# Reading a nanobody interface on a DUF2249 protein

The target is a DUF2249 domain-containing protein from Cuniculiplasma, or possibly one domain of it: MIEEDYRYISCGGDPLTYLKSAFKAMKIELEPGQEGRMLFMMEKFPYDRNIFSSLANQNAMDITKFEEKDGELTIEMVRNQQN

The starting binder is a nanobody (VHH): QVQLVESGGGLVQAGGSLRLSCAASGRTDILQSVGWFRQAQGKEREFVATIILSIDKAYYTNSVKGRFTISRDDATNTVYLQMNSLKPEDTAIYYCAARDPSVRRTRSRDGQYNYWGQGTQVTVSS

A model of the two together, with the target as the first chain:
Amino acid sequence: MIEEDYRYISCGGDPLTYLKSAFKAMKIELEPGQEGRMLFMMEKFPYDRNIFSSLANQNAMDITKFEEKDGELTIEMVRNQQN
Amino acid sequence: QVQLVESGGGLVQAGGSLRLSCAASGRTDILQSVGWFRQAQGKEREFVATIILSIDKAYYTNSVKGRFTISRDDATNTVYLQMNSLKPEDTAIYYCAARDPSVRRTRSRDGQYNYWGQGTQVTVSS
Repeated sequence: MIEEDYRYISCGGDPLTYLKSAFKAMKIELEPGQEGRMLFMMEKFPYDRNIFSSLANQNAMDITKFEEKDGELTIEMVRNQQN
Repeated sequence: QVQLVESGGGLVQAGGSLRLSCAASGRTDILQSVGWFRQAQGKEREFVATIILSIDKAYYTNSVKGRFTISRDDATNTVYLQMNSLKPEDTAIYYCAARDPSVRRTRSRDGQYNYWGQGTQVTVSS
């Protein structure tokens, strides 16, 4: 399980650009069928679920969990077999 | 606590089929994924297939894609690996493995799974 914790980061630029980079990094680390997890503060990344799903799919990943709790977002994903 | 027991291994001729079973007991409601690994003599254990229970979707290593199919029976808490068109290269001990939510960051594929069976031998003769 590759886990990346973005809850307490300081974004030096556009949050969406940062988010795109996070999904690219996860794709590079995961092998097909391997699972990943990302943790966010919802206030720093206030995007609709569709944005996260689109970024995952663009990076050869399927979302397996999307949980919003106490201002925190937990996303789990799996690397799919494209490429 | 979760316990996993594999069954269905044996000796089969090349081109044959076997179905492996992984029976889960205990707190099976917490499981997030169930996978199959194999270890040939003198080699490292390798990933074969996994099913992600939340999305009911299976993922396979390239060498078995199209020949092996993972499925499940929730009524019996059992995951199956149907192995068709078996080759001598498929000879190995096959392990069932499962992950619950407690798994943290790990560096290896094996480390993703915190419950393991004892393994079942599959031998494919030419």

The site consists mostly of target strands and adjoining loops: Met1 to Glu3, Glu31 to Arg37, Asp62 to Thr64, and Glu76 to Gln81. It is rich in acidic side chains, and the nanobody meets it mainly through its CDR2 and CDR3 loops. Numbering runs sequentially along each chain, without an antibody scheme.

Every structure and outcome here is computed by a predictive model, and none is measured. Each round applies a few swaps to the parent, the best design so far, and compares the two. Swaps are always in the binder, and target residues are identified as such.

## Around target Glu35

In the binder, Ser33 of CDR1 hydrogen-bonds to target Glu35, while Gln112 of CDR3 rests against that glutamate and bonds to both its side chain and its backbone. What happens with S33Y/Q112S?

Predicted binding is far weaker, and the model cannot place the binder reliably. Tyrosine may crowd the glutamate, or serine may be too short to reach it. The starting design remains the parent.

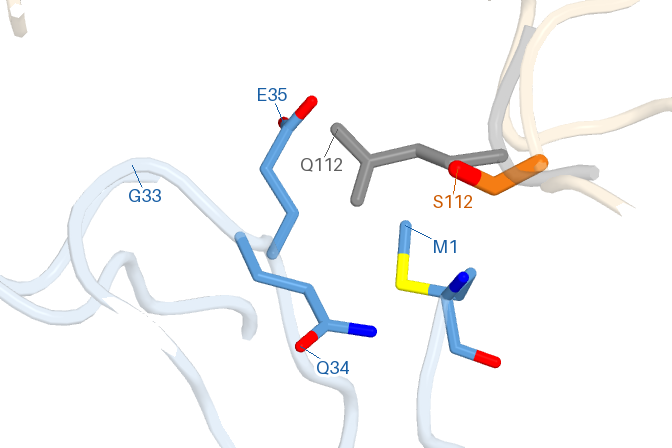
Q112S is laid onto the parent's pose near target Gln34 and Glu35, with the old side chain gray, the new one orange and the target's residues blue. Dashes in these pictures mark polar contacts in a single prediction; the text goes by what most predictions agree on, which may be fewer bonds.

What about I55E/Q112F, which puts a ring in place of that glutamine and a charge where binder Ile55 leans on target Thr64?

It ranks worse and is dropped. The binder settles in a different pose, with its Phe112 against target Tyr47 and Asp48, and its Glu55 touching target Leu16 near the like charge of target Asp14. Phenylalanine cannot supply glutamine's side-chain hydrogen bonds, which may contribute to the move.

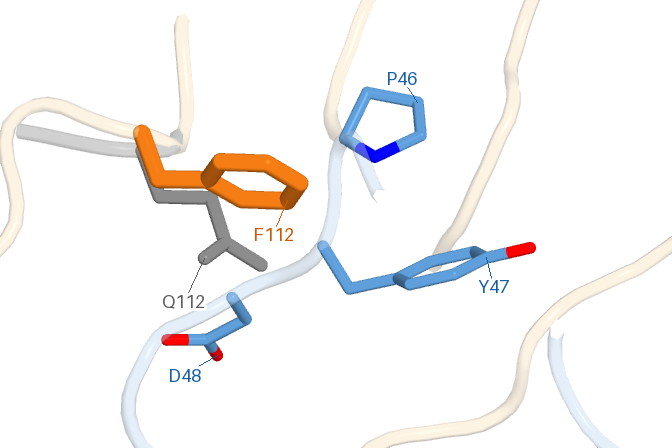
Q112F appears beside target Pro46, Tyr47 and Asp48, with the parent laid onto the new pose.

## Target Asp62 and the loop at Gly33

Binder Tyr59 lies across target Gly33, Val78 and Asn80 and hydrogen-bonds to target Asp62. Binder Arg109 lies along target Glu31 and Gln34, forming a salt bridge to the former and a hydrogen bond to the target's Pro32 backbone. How does Y59I/R109Q fare?

By the model, it is far less likely to bind, and no dependable pose emerges. Isoleucine has neither ring nor hydroxyl, and glutamine offers less surface than arginine, so either could be responsible.

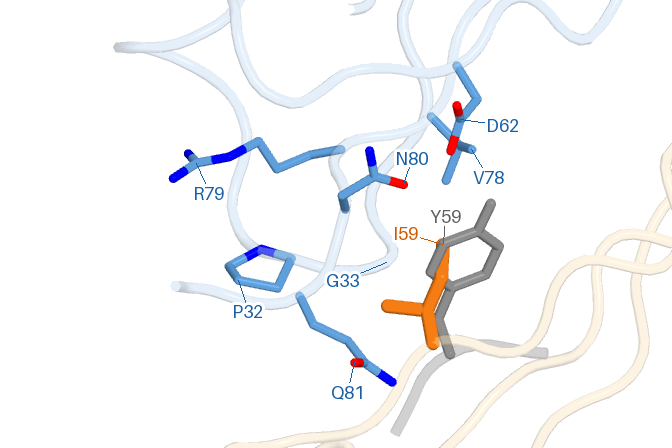
Y59I is shown among target Gly33, Asp62, Val78 and Asn80.

Suppose the ring stays and only the hydroxyl that reaches target Asp62 goes. What follows from Y59F/P101R, which also replaces a proline that grazes target Arg37?

Predicted affinity decreases sharply, leaving the binder's placement uncertain. The missing hydrogen bond may matter, but so may a bulky positive side chain beside the target's arginine.

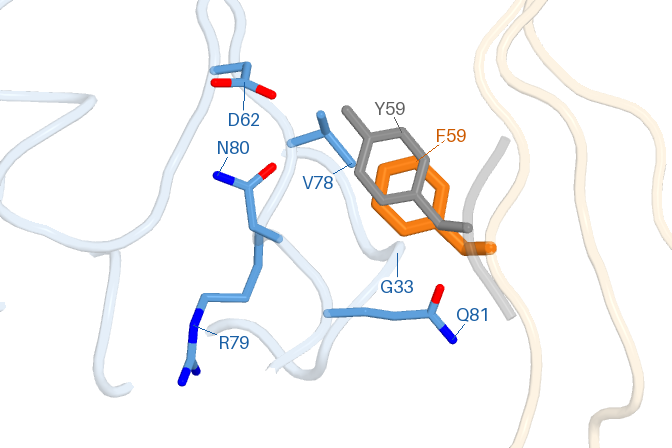
Y59F is shown with target Gly33, Asp62, Val78 and Asn80.

Binder Lys57 forms a salt bridge with target Asp62, as binder Arg109 does with target Glu31. What does K57Q/R109E do?

It ranks far worse, with no trustworthy arrangement of the two chains. Neutralizing one positive charge and reversing another plausibly makes the binder a poorer match for this acidic surface.

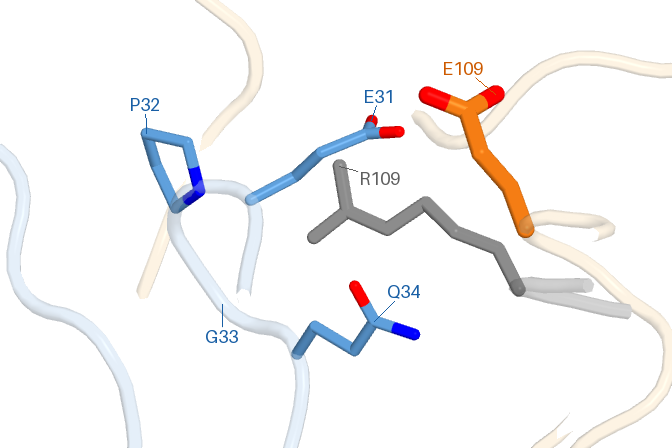
R109E is overlaid on the parent's pose beside target Glu31 through Gln34.

## The target's N-terminus and the patch under CDR2

The backbone of binder Val103 hydrogen-bonds to target Arg37, and binder Thr106 bonds to the backbone of target Met1. What comes of two large aromatics here, V103W/T106Y?

The pair is expected to hurt greatly, and the model finds no convincing complex. Backbone bonds need a close approach, which large rings could obstruct.

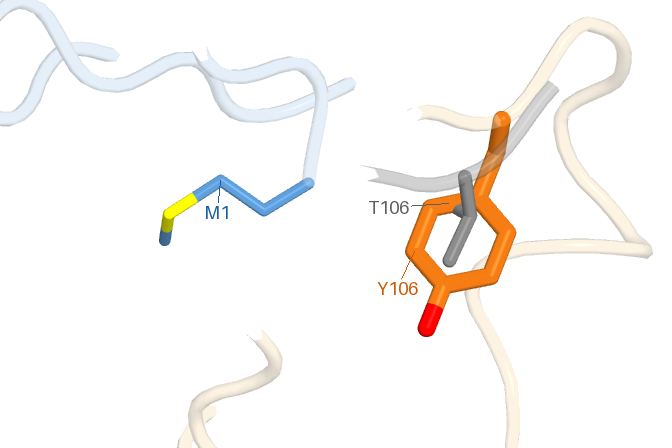
T106Y is shown next to target Met1.

And Y59T/V103I/S108G? It changes the tyrosine at target Asp62, the valine at target Arg37 and a serine that only brushes target Met1.

Predicted binding is much weaker, and the pose is unresolved. Threonine cannot cover what tyrosine does, which is a plausible cause, though isoleucine's bulk or glycine's flexibility could also disturb CDR3.

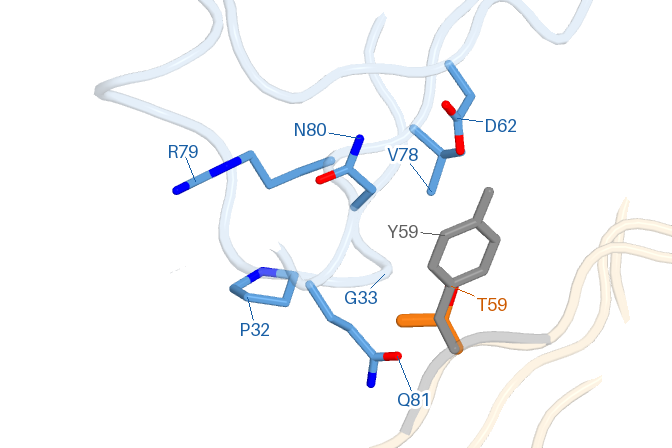
Y59T is placed on the parent's pose among target Gly33, Asp62, Val78 and Asn80.

Binder Ser54 hydrogen-bonds to the backbone of target Thr64, while binder Arg104 makes only glancing contact with target Met1, Glu3 and Arg37. Where does S54R/R104H rank?

It ranks far worse, without a reliable docking position. Arginine may not fit where serine makes its short-range bond, and the mostly neutral histidine gives up a charge near target Glu3.

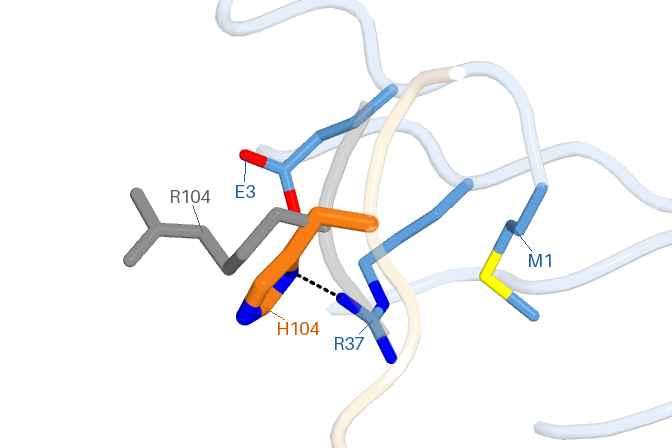
R104H is shown with target Met1, Glu3 and Arg37.

What if the hydroxyl facing target Asp62 is removed while the serine skimming target Met1 gains a methyl group, as in Y59F/S108T?

Predicted affinity decreases steeply, and the model again settles on no clear pose. Every variant lacking binder Tyr59 has fared badly, suggesting that its hydroxyl matters, although that position never changes alone.

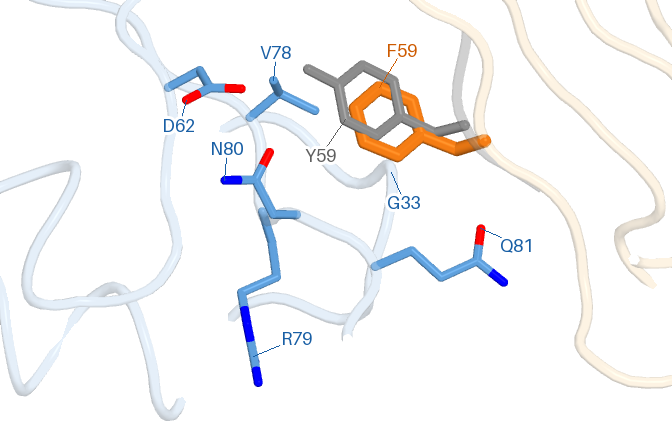
Y59F appears near target Asp62, Gly33 and Val78 through Gln81.

Binder Arg105 rests on target Glu3, which binder Arg104 only just reaches. What is the effect of R104I/R105N?

The model makes this variant far less likely to bind and cannot position it with confidence. Losing two positive charges beside the target's acidic N-terminal stretch is a possible reason. The parent is still the starting design.

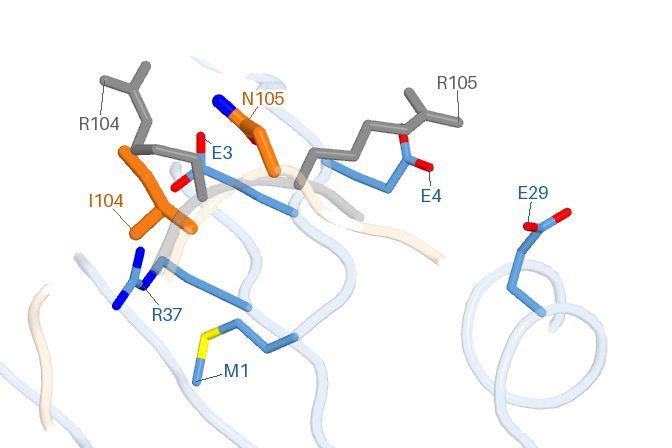
R104I and R105N are shown with target Met1, Glu3, Glu4, Glu29 and Arg37.

## CDR3 along target Glu29 to Arg37

How about P101G/V103S/R109F? It replaces the proline near target Arg37, the valine whose backbone bonds to that residue, and the arginine that pairs with target Glu31.

Predicted binding is stronger, and this becomes the parent. Binder Phe109 lies over target Glu31, Gly33 and Gln34, while binder Gly101 and Ser103 only graze target Arg37. Binder Phe47 now meets target Gly33, and binder Arg99 presses against target Glu35. Binder Arg104 gains a backbone bond to target Met1 as binder Thr106 loses one of its bonds there.

The salt bridge at position 109 is therefore dispensable in this combination. A flat ring may cover the target loop well, but the credit belongs to the three swaps together.

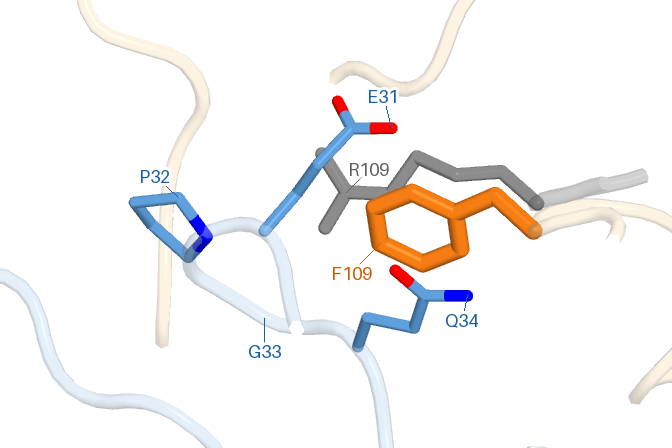
R109F is shown against target Glu31, Pro32, Gly33 and Gln34.

What does S33T/S108Q/F109S do to this parent? It alters the serine bonded to target Glu35, the serine now brushing target Gln34, and the ring over target Gly33.

It is expected to hurt badly, and no credible pose remains. Serine at 109 would leave the target loop largely uncovered, though the two enlarged side chains could also interfere.

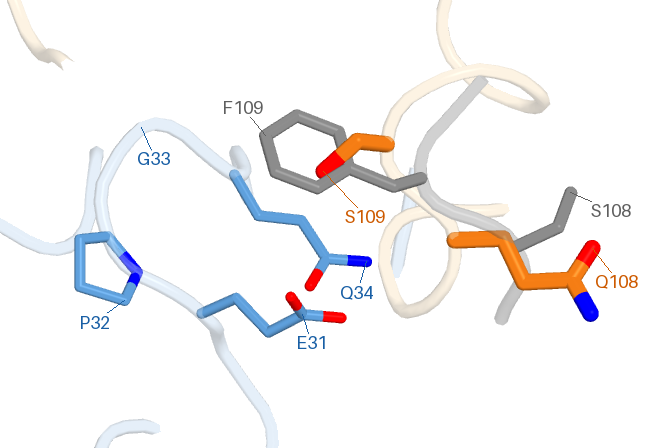
F109S and S108Q are laid onto the parent's pose by target Glu31 through Gln34.

In the parent, Thr106 pairs backbones with target Met1 and Ile2. Binder Arg107 has a salt bridge to target Glu29 and bonds through its backbone to target Gln34, and binder Gln112 touches target Met1 while bonding to target Glu35. What should we expect of T106V/R107N/Q112M?

It ranks far worse, and its placement is uncertain. Asparagine cannot keep the salt bridge and methionine cannot reproduce glutamine's hydrogen bonds, so lost polar contacts are a likely explanation.

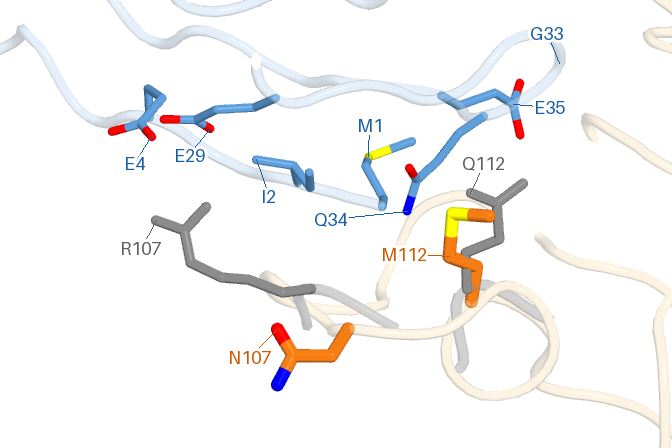
Q112M and R107N are shown near target Met1, Glu29, Gln34 and Glu35.

## The strands bearing target Thr64, Glu3 and Glu76

Binder Ile52 nestles against target Glu35, Thr64 and Val78, and binder Gly101 lightly touches target Arg37. What happens when I52S/G101P shrinks the first and restores proline at the second?

Predicted affinity increases, and both swaps carry forward. Binder Ser52 just reaches target Thr64, Pro101 remains in light contact with target Arg37, and binder Lys57 now lies against target Asp62. A smaller residue might let CDR2 settle, or proline might steady CDR3, but the contacts do not clearly explain the gain.

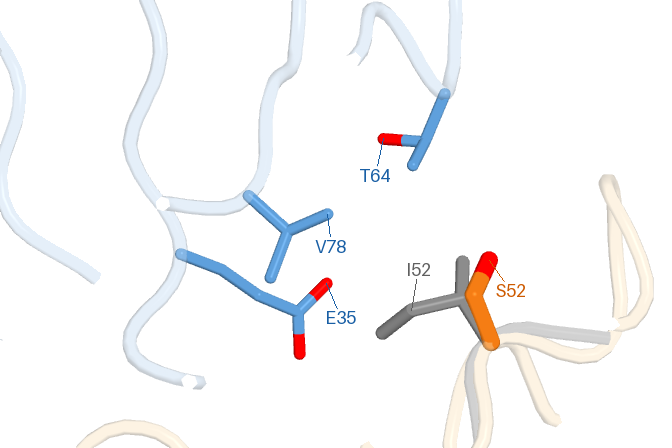
I52S is shown with target Glu35, Thr64 and Val78.

Binder Arg105 now both rests on target Glu3 and bonds to its backbone, while binder Ser108 skims target Gln34. How do two lysines, R105K/S108K, compare?

The variant ranks better and becomes the parent. Binder Lys105 stays against target Glu3 without the hydrogen bond, and binder Lys108 hardly touches target Gln34. No new contact accounts for this, although the extra positive charge may suit the acidic site.

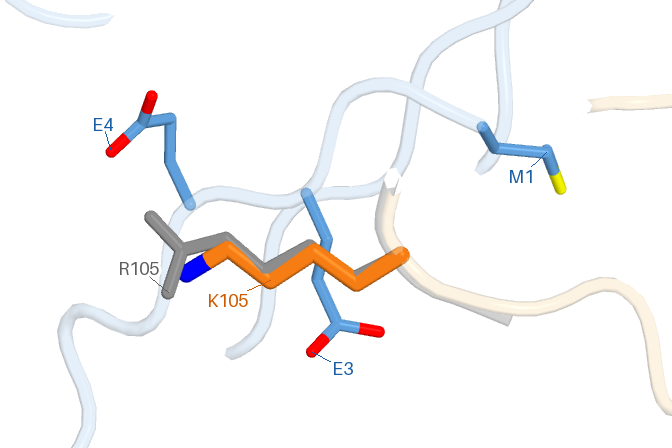
R105K is shown beside target Met1, Glu3 and Glu4.

What of I55T/R104F, given that binder Ile55 leans on target Thr64 and binder Arg104 pairs its backbone with that of target Met1?

Predicted binding is far weaker, with no pose to rely on. Threonine offers less nonpolar surface, and phenylalanine removes a charge. All the replacements for binder Arg104 reduce positive charge and accompany large losses, though always alongside another swap.

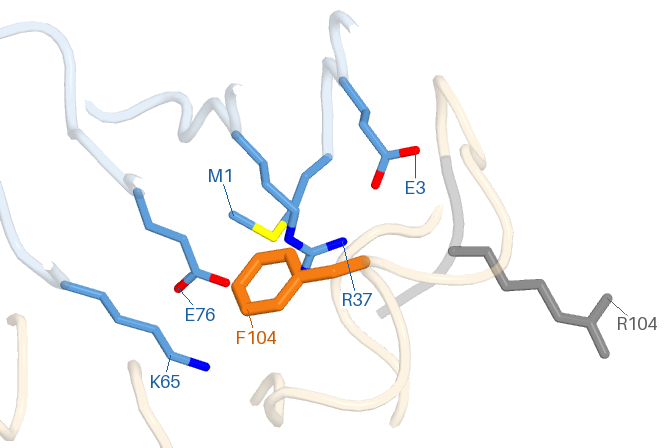
R104F is overlaid on the parent's pose near target Met1, Glu3, Arg37 and Glu76.

Binder Arg99 lies against target Met1 and Glu35 and forms salt bridges with target Glu35 and Glu76, despite the nearby like charge of target Arg37. What results from S52T/S54F/R99S, which also replaces the serine grazing target Thr64 and the one bonded to its backbone?

By the model, it is far less likely to bind, so the parent stays. Binder Thr52, Phe54 and Ser99 make only faint contact with target Val78, Thr64 and Glu35, respectively. Binder Ser103 and Gln112 lose their hold on target Met1, and Gln112 also loses a hydrogen bond to target Glu35. Binder Arg107 gains contact with target Ile2 and a salt bridge to target Glu4, apparently too little to offset the lost bridges and bonds.

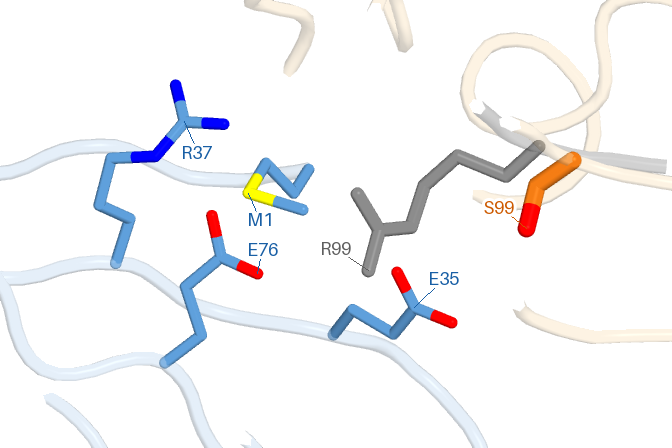
R99S is shown among target Met1, Glu35, Arg37 and Glu76.

## The whole interface

The best design carries I52S/V103S/R105K/S108K/R109F, ranks far better than the start and has a confidently predicted interface: QVQLVESGGGLVQAGGSLRLSCAASGRTDILQSVGWFRQAQGKEREFVATISLSIDKAYYTNSVKGRFTISRDDATNTVYLQMNSLKPEDTAIYYCAARDPSSRKTRKFDGQYNYWGQGTQVTVSS

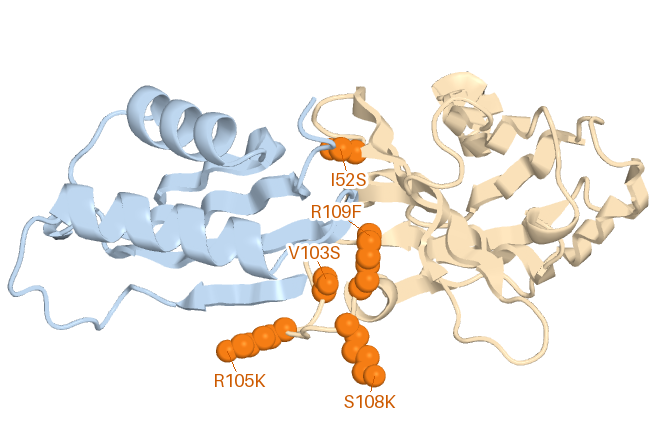
The final complex shows the target in pale blue and the binder in pale orange, with side chains that differ from the start as orange spheres.

What does this target want from a binder? Since swaps always come in groups, the lessons for single positions are inferences. The predictions favor a polar core around target Glu35, made of binder Ser33, Arg99 and Gln112. In CDR2 they favor Tyr59 and Lys57 at target Asp62, with small serines at 52 and 54 and nonpolar Ile55 near target Thr64.

In CDR3, they favor a broad side chain such as Phe109 over the target's Gly33 loop, and backbone pairing from binder Arg104 and Thr106 to the target's N-terminus. They also favor positive charge at binder positions 104, 105, 107 and 108, with Arg107 reaching target Glu29.

The changes to avoid, by the model, are bulky residues at binder positions 33, 54, 103 and 106, a small or acidic residue at 109, stripping charge from the stretch facing the target's N-terminus, and losing the polar groups that meet target Glu35 and Asp62.